Substitutions in a minibinder against 4a-hydroxytetrahydrobiopterin dehydratase

The target was 4a-hydroxytetrahydrobiopterin dehydratase from Gammaproteobacteria.

Target sequence: MECSPDGWSEELKGGVRVLTRTFEFANFAQAMAFAVHVGEAADAADHHPEINVSWGKVRVDWWSHDANGVTSRDIALAETTNRLYY

Starting binder sequence: SRFLAELRAALRRMAELLARRLDLRIVEADEEALRYRFRSRRGWYMDISAEDAEYDEAIERGDPEIVRARYPEEEVRRTLRELEQ

In silico complex, binder last:
Amino acid sequence: MECSPDGWSEELKGGVRVLTRTFEFANFAQAMAFAVHVGEAADAADHHPEINVSWGKVRVDWWSHDANGVTSRDIALAETTNRLYY
Amino acid sequence: SRFLAELRAALRRMAELLARRLDLRIVEADEEALRYRFRSRRGWYMDISAEDAEYDEAIERGDPEIVRARYPEEEVRRTLRELEQ
């Protein structure tokens, strides 16, 4: 059993399970600052998410290419991502 | 259009500022698609894209009003000023 962190859902992207969440912000600068923090967490974990930034929104996708899906590492990083938002 | 060219330039500048802040290198840049790929010194990649389905659809139709609604000029300028601090 795998429990998605609060606010996250699993989606299929090209047949691969990914853990995704869209975060909302007042403007693009706040969204980009959040993306910076997520990038710092990714560097510290040596694990790479996909980040899509639009005006007032950041979508973050965590998954593991070597597992072709979502692992406990991705779940932990999604939880870290939530803590960066609050 | 002139609006789209200005937006692309602003987003390019934002990507450059991000690369400096995170100590990353821009290794792929597609200004028309508003997509940037960064590489860390450790060799991993981070992708930042201002694209989404609504933006892609608006670009394909050549309808800048949808893009302008998503990226108001005043907010873009304010964001650049904040990132340059």
């Amino acid at each position: 059993m795998e429990c998605s962190p609060d606010g996250w859902s699993e989606e299929l992207k090209g047949g691969v399970r990914v853990l995704t969440r869209t975060f909302e912000f007042a403007n693009f600068a706040q969204a980009m600052a959040f993306a910076v923090h997520v990038g710092e967490a990714a560097d510290a974990a040596d694990h790479h998410p996909e980040i899509n930034v639009s005006w007032g929104k950041v979508r973050v996708d965590w998954w593991s290419h070597d597992a072709n899906g979502v692992t406990s590492r991705d779940i932990a990083l999604a939880e870290t991502t939530n803590r960066l938002y609050y | 259009s002139r609006f789209l060219a200005e937006l692309r330039a602003a987003l390019r500048r934002m990507a450059e500022l991000l690369a400096r802040r995170l100590d990353l290198r821009i290794v792929e840049a597609d200004e028309e698609a508003l997509r940037y790929r960064f590489r860390s010194r450790r060799g991993w990649y981070m992708d930042i894209s201002a694209e989404d389905a609504e933006y892609d659809e608006a670009i394909e139709r050549g309808d800048p009003e949808i893009v302008r609604a998503r990226y108001p000029e005043e907010e873009v300028r304010r964001t650049l000023r904040e990132l340059e601090q």

Every structure and every verdict on binding here came from computation, and none was measured.

1. L22H/R42Y replaced a leucine in the binder's first helix that rested on target V36, and a loop arginine that formed a salt bridge with target D43. Predicted affinity was essentially unchanged, so the starting design remained the parent. H22 still reached V36, and Y42 lay against D43 without pairing charges. A new salt bridge from binder E51 to target R59 may have offset that loss.

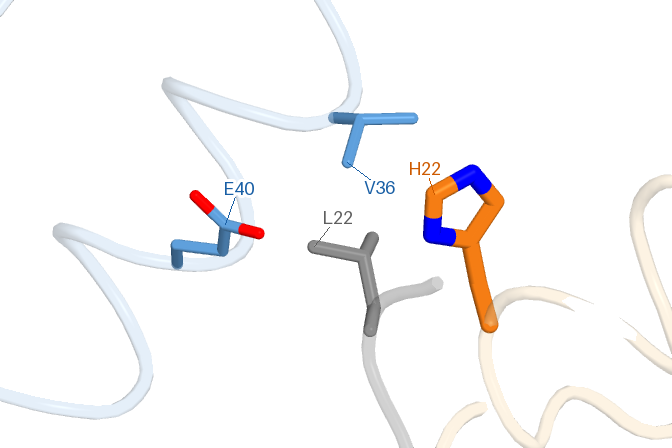
L22H near target V36 and E40, with the old side chain gray, the new one orange and target residues blue. Only one of the repeated predictions is pictured each time, with dashes for its possible hydrogen bonds; only those that persist from model to model count as bonds in the text.

2. L18F/R42H/D47T altered a first-helix contact with target M32, the salt bridge to target D43, and a third-strand residue whose backbone bonded to target I51. The mutant was predicted to bind about as well as the parent, which was kept. The pose shifted: F18 spread over target M32, A35 and V36, and T47 added a backbone bond to target V53, while H42 made no lasting contact. Gains and losses may have cancelled.

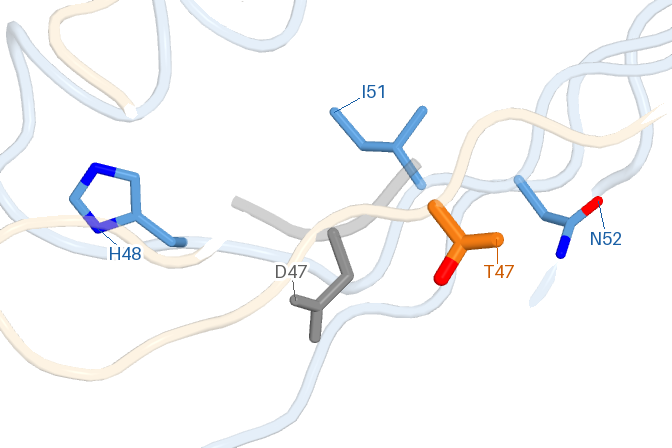
D47T with target H48, I51 and N52.

3. A50R/R70K changed a loop alanine with no stable contact and a third-helix arginine that grazed target W55. Predicted binding stayed level, and the parent was retained. K70 settled against W55 and R50 found no partner, while binder M14 and I48 lost their hydrophobic contacts, perhaps balancing the gain.

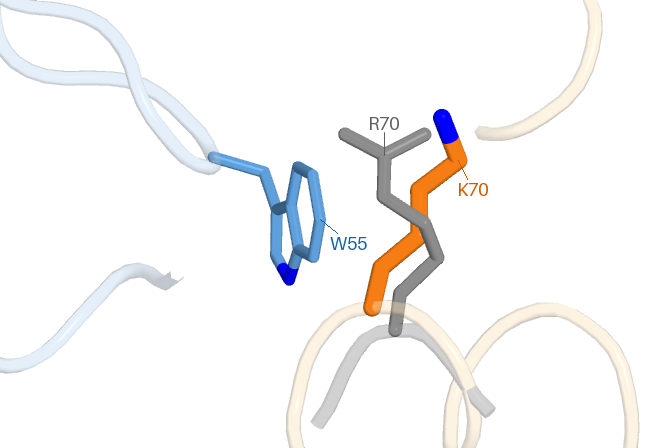
R70K beside target W55, with the old binder overlaid on the new pose.

4. Y71F/V76I changed a loop tyrosine touching target S54 and W55, and a fourth-helix valine also touching W55. The pair was predicted neither to stabilize nor to destabilize the complex and was not kept. F71 held on to W55 alone, and I76 lost steady contact. The tyrosine hydroxyl appeared dispensable in this pose.

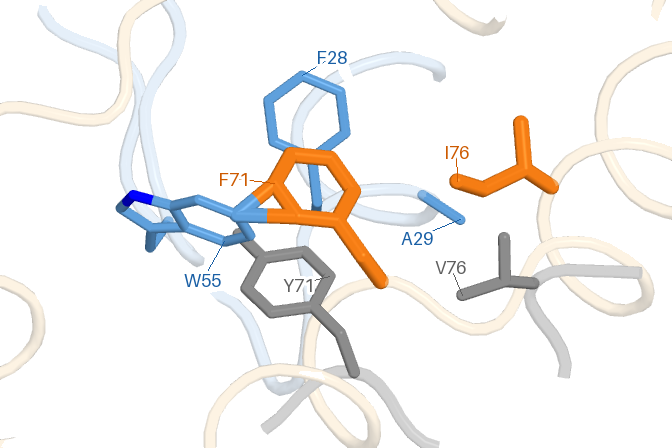
Y71F/V76I with target F28, A29 and W55, the old binder overlaid on the new pose.

5. D47N/E51G/Y55I replaced the strand aspartate bonded to the backbone of target I51, a loop glutamate that brushed target N52, and a second-helix tyrosine with no regular contact. Predicted affinity increased greatly, and this mutant became the parent. In a shifted pose, N47 made backbone bonds to target I51 and V53 and a hydrogen bond to N52, while binder R21 paired with target E40. Removing two negative charges facing an acidic target plausibly helped, although no substitution was tested alone.

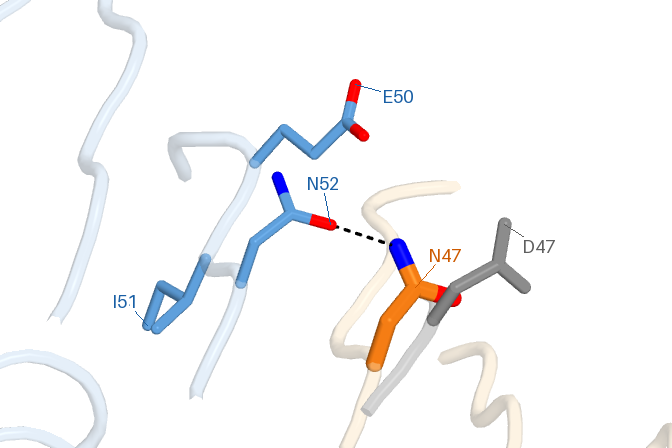
D47N with target E50, I51 and N52, the old binder overlaid on the new pose.

6. L22S/R42N replaced the leucine now lying over target G39 and the arginine now paired with target D46. It was predicted to impair binding severely and was discarded. N42 hydrogen-bonded to target D43, but S22 made no steady contact, and binder R21 lost target V36 and E40. Serine was probably too small and polar to cover the target helix, though the lost salt bridges could also have mattered.

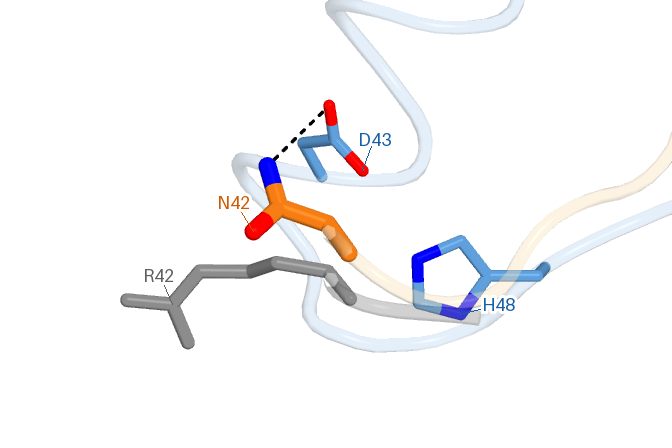
R42N with target D43 and H48, the old binder overlaid on the new pose.

7. L22D/I48L changed the same leucine over target G39 and a strand isoleucine nestled against target F28 and M32. Predicted affinity decreased sharply, leaving the parent in place. The pose moved, D22 had no partner, L48 touched target V53 instead, and binder Y45 lost its backbone bond to target I51. A carboxylate near target E40 and D43 was likely unfavorable, and leucine's different branching may have disturbed the strand.

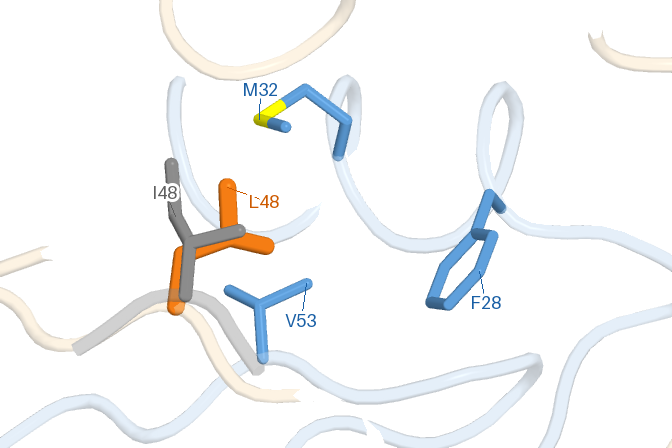
I48L among target F28, M32 and V53.

8. L18F/T79V altered residues in the first and fourth helices that both touched target M32. The mutant was predicted to destabilize the complex and was dropped. F18 covered target M32 and V36, and V79 moved to target A29, while binder R21 lost V36 and its salt bridge to target E40. The ring may have displaced R21, but L18F had coexisted with that bridge in mutant 2, so any penalty seemed to depend on context.

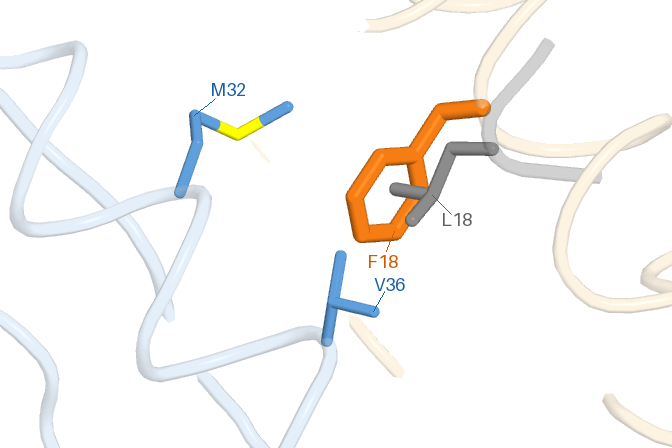
L18F with target M32 and V36.

9. S49D/T79V changed a strand serine whose backbone bonded to target V53, together with the threonine on target M32. It was predicted to improve binding and became the parent. D49 kept the backbone bond, and V79 touched both target A29 and M32. Exchanging a hydroxyl for a methyl probably suited this nonpolar patch, although T79V had not been enough to produce a gain in mutant 8.

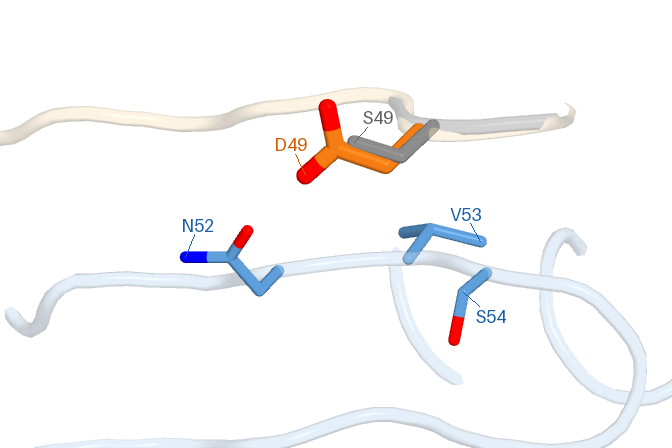
S49D alongside target N52, V53 and S54.

10. D49S/V76I restored serine opposite target V53 and enlarged a valine that no longer had a steady contact. Predicted affinity hardly moved, and the parent stood. S49 preserved the backbone bond, and I76 only skimmed target F28. Serine and aspartate seemed similarly acceptable, as would suit a contact made through the main chain.

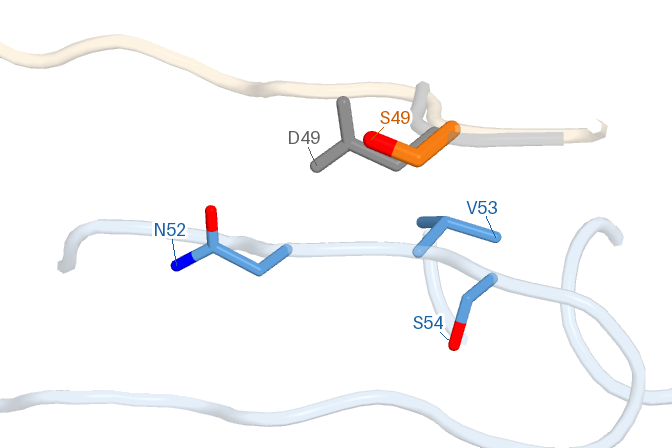
D49S alongside target N52, V53 and S54.

11. M14L/I48A/R70Q replaced a first-helix methionine that grazed target F28, the isoleucine against target F28 and M32, and an arginine that lay on target W55 and formed a backbone hydrogen bond with it. The mutant was predicted to destabilize the complex greatly and was rejected. No reliable pose emerged, so its contacts could not be read. Shortening I48 may have left a hydrophobic cavity, but the three effects could not be separated.

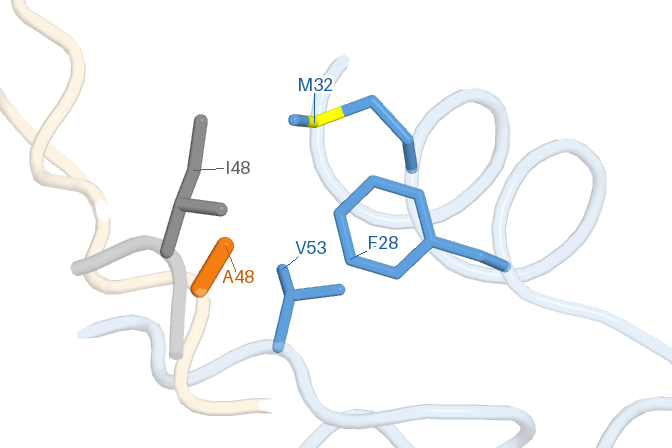
I48A with target F28, M32 and V53.

12. A9R/M46F changed a first-helix alanine without target contacts and a strand methionine touching target A35 and I51. Predicted binding was much the same, and neither substitution was carried forward. R9 stayed unengaged, while F46 kept both contacts and added target V53. The site evidently had room for a ring, though binder I48 lost target F28, possibly offsetting the gain.

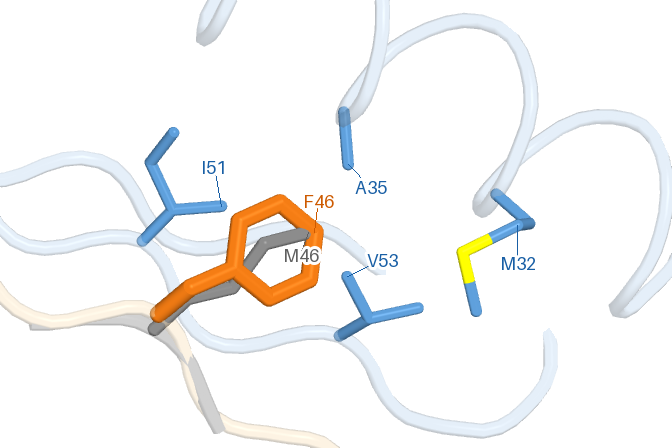
M46F among target M32, A35, I51 and V53.

13. L11W/L22T replaced two first-helix leucines, which rested on target F28 and G39 respectively. Predicted affinity decreased, and the parent was kept. W11 still met F28, but T22 lost touch with the target, and binder V79 left target M32. As with serine and aspartate, a short polar side chain at position 22 probably could not span the gap.

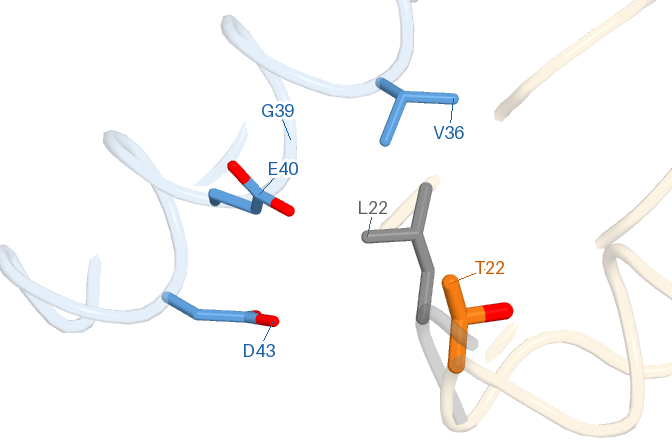
L22T with target V36, G39, E40 and D43.

14. R21W/D49K replaced the arginine that touched target V36 and paired with target E40, and the aspartate bonded to the backbone of target V53. It was predicted to impair binding markedly and was not adopted. W21 retained V36 but could not form the salt bridge, while K49 kept the backbone bond. The lost charge pair was a plausible cause, though a cost from lysine could not be excluded.

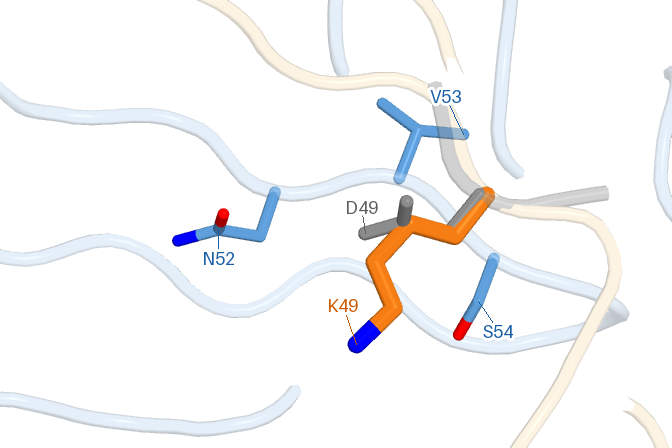
D49K alongside target N52, V53 and S54.

15. L22R/N47L changed the leucine over target G39 and the asparagine that hydrogen-bonded to target E50 and N52. Predicted affinity decreased steeply, so the parent remained. R22 formed salt bridges with target E40 and D43, but binder R21 lost E40, suggesting that the arginines competed. L47 kept the backbone pairing and gave up the side-chain hydrogen bonds, which likely added to the cost.

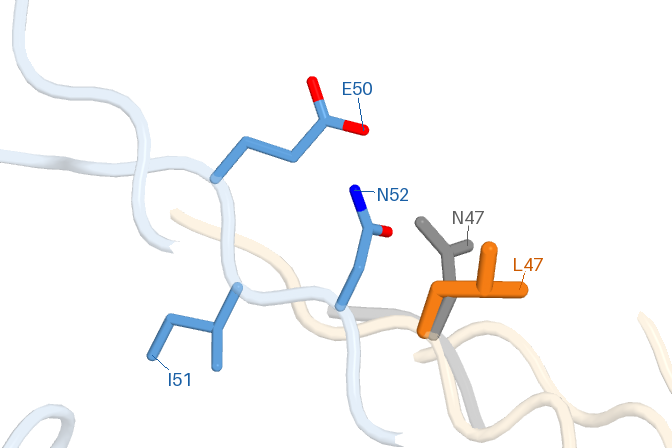
N47L with target E50, I51 and N52.

16. N47L/Y71F/R78V replaced that same asparagine, the tyrosine against target F28 and W55, and a fourth-helix arginine that brushed target A29. The mutant was predicted to destabilize the complex and was set aside. F71 kept both aromatic neighbors, V78 made no steady contact, and L47 again lacked the hydrogen bonds to target E50 and N52. Since Y71F had been tolerated in mutant 4, those missing bonds were the likeliest explanation.

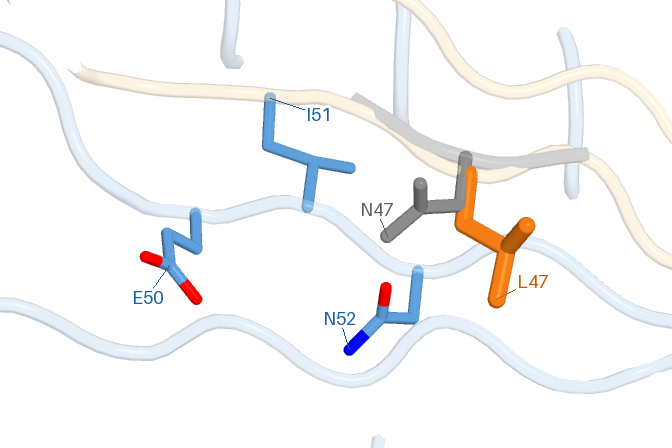
N47L beside target E50, I51 and N52.

17. F38L/S40A changed two second-strand residues, neither in regular contact with the target. Predicted affinity was about the same, and the parent was retained. The new side chains also stayed off the target, which probably explained the tolerance despite some contact changes elsewhere.

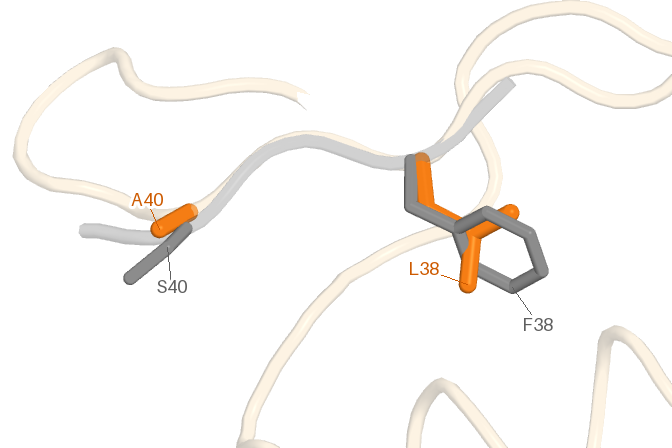
F38L/S40A, with no target residue near enough to be drawn.

18. L11F/D49S replaced the leucine on target F28 and the aspartate paired with the backbone of target V53. It was predicted to stabilize the complex and became the parent. F11 lay against F28, and S49 kept the backbone bond. Binder M14 also closed on F28, binder L22 moved from target G39 to V36, and binder R37 paired with target E50. Because D49S had appeared neutral in mutant 10, aromatic packing was the likelier source of the gain. Tryptophan at position 11 had been tried only alongside L22T, which may have masked any benefit.

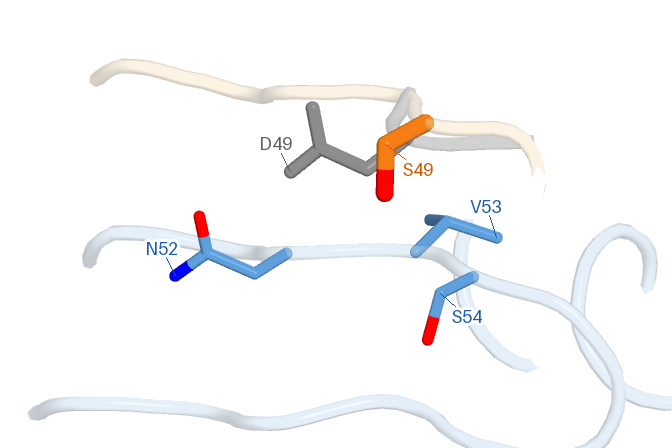
D49S next to target N52, V53 and S54.

The best design overall was mutant 18, which carried L11F/D47N/E51G/Y55I/T79V relative to the start. It was predicted to bind far better than the starting design, with a confidently modelled interface.

Final binder sequence: SRFLAELRAAFRRMAELLARRLDLRIVEADEEALRYRFRSRRGWYMNISAGDAEIDEAIERGDPEIVRARYPEEEVRRVLRELEQ

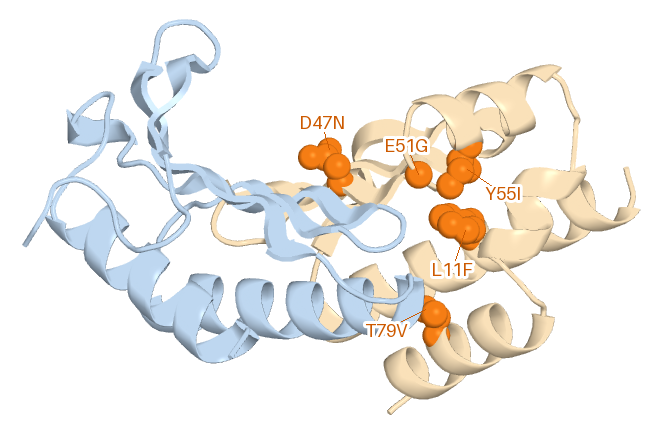
The whole final complex, with the target pale blue, the binder pale orange and side chains that differ from the start as orange spheres.

The predictions favored a binder whose third strand and adjoining loop paired, through the backbones of Y45, N47, S49 and A50, with target P49, I51, V53 and W55. At binder position 47 they favored a neutral amide able to hydrogen-bond to target E50 and N52, while position 49 accepted serine or aspartate. Large nonpolar side chains accompanied this pairing: W44 against target G39, A42 and H48, methionine or phenylalanine at 46 against target A35 and I51, and I48 against target V53.

On the target's helix, the favored design covered F28, A29, M32 and V36 with the hydrophobic binder residues F11, M14, L18, L22, V79 and L83. Binder R70 and Y71 lay against target W55, and binder arginines 21, 37 and 42 offered positive charge to an acidic surface, although the R21 salt bridge was absent from the final model. Judged from substitutions made in combination, the predictions disfavored short polar or charged residues at binder position 22 and leucine at 47. With less certainty, they also argued against replacing I48 or R21, or placing lysine at 49.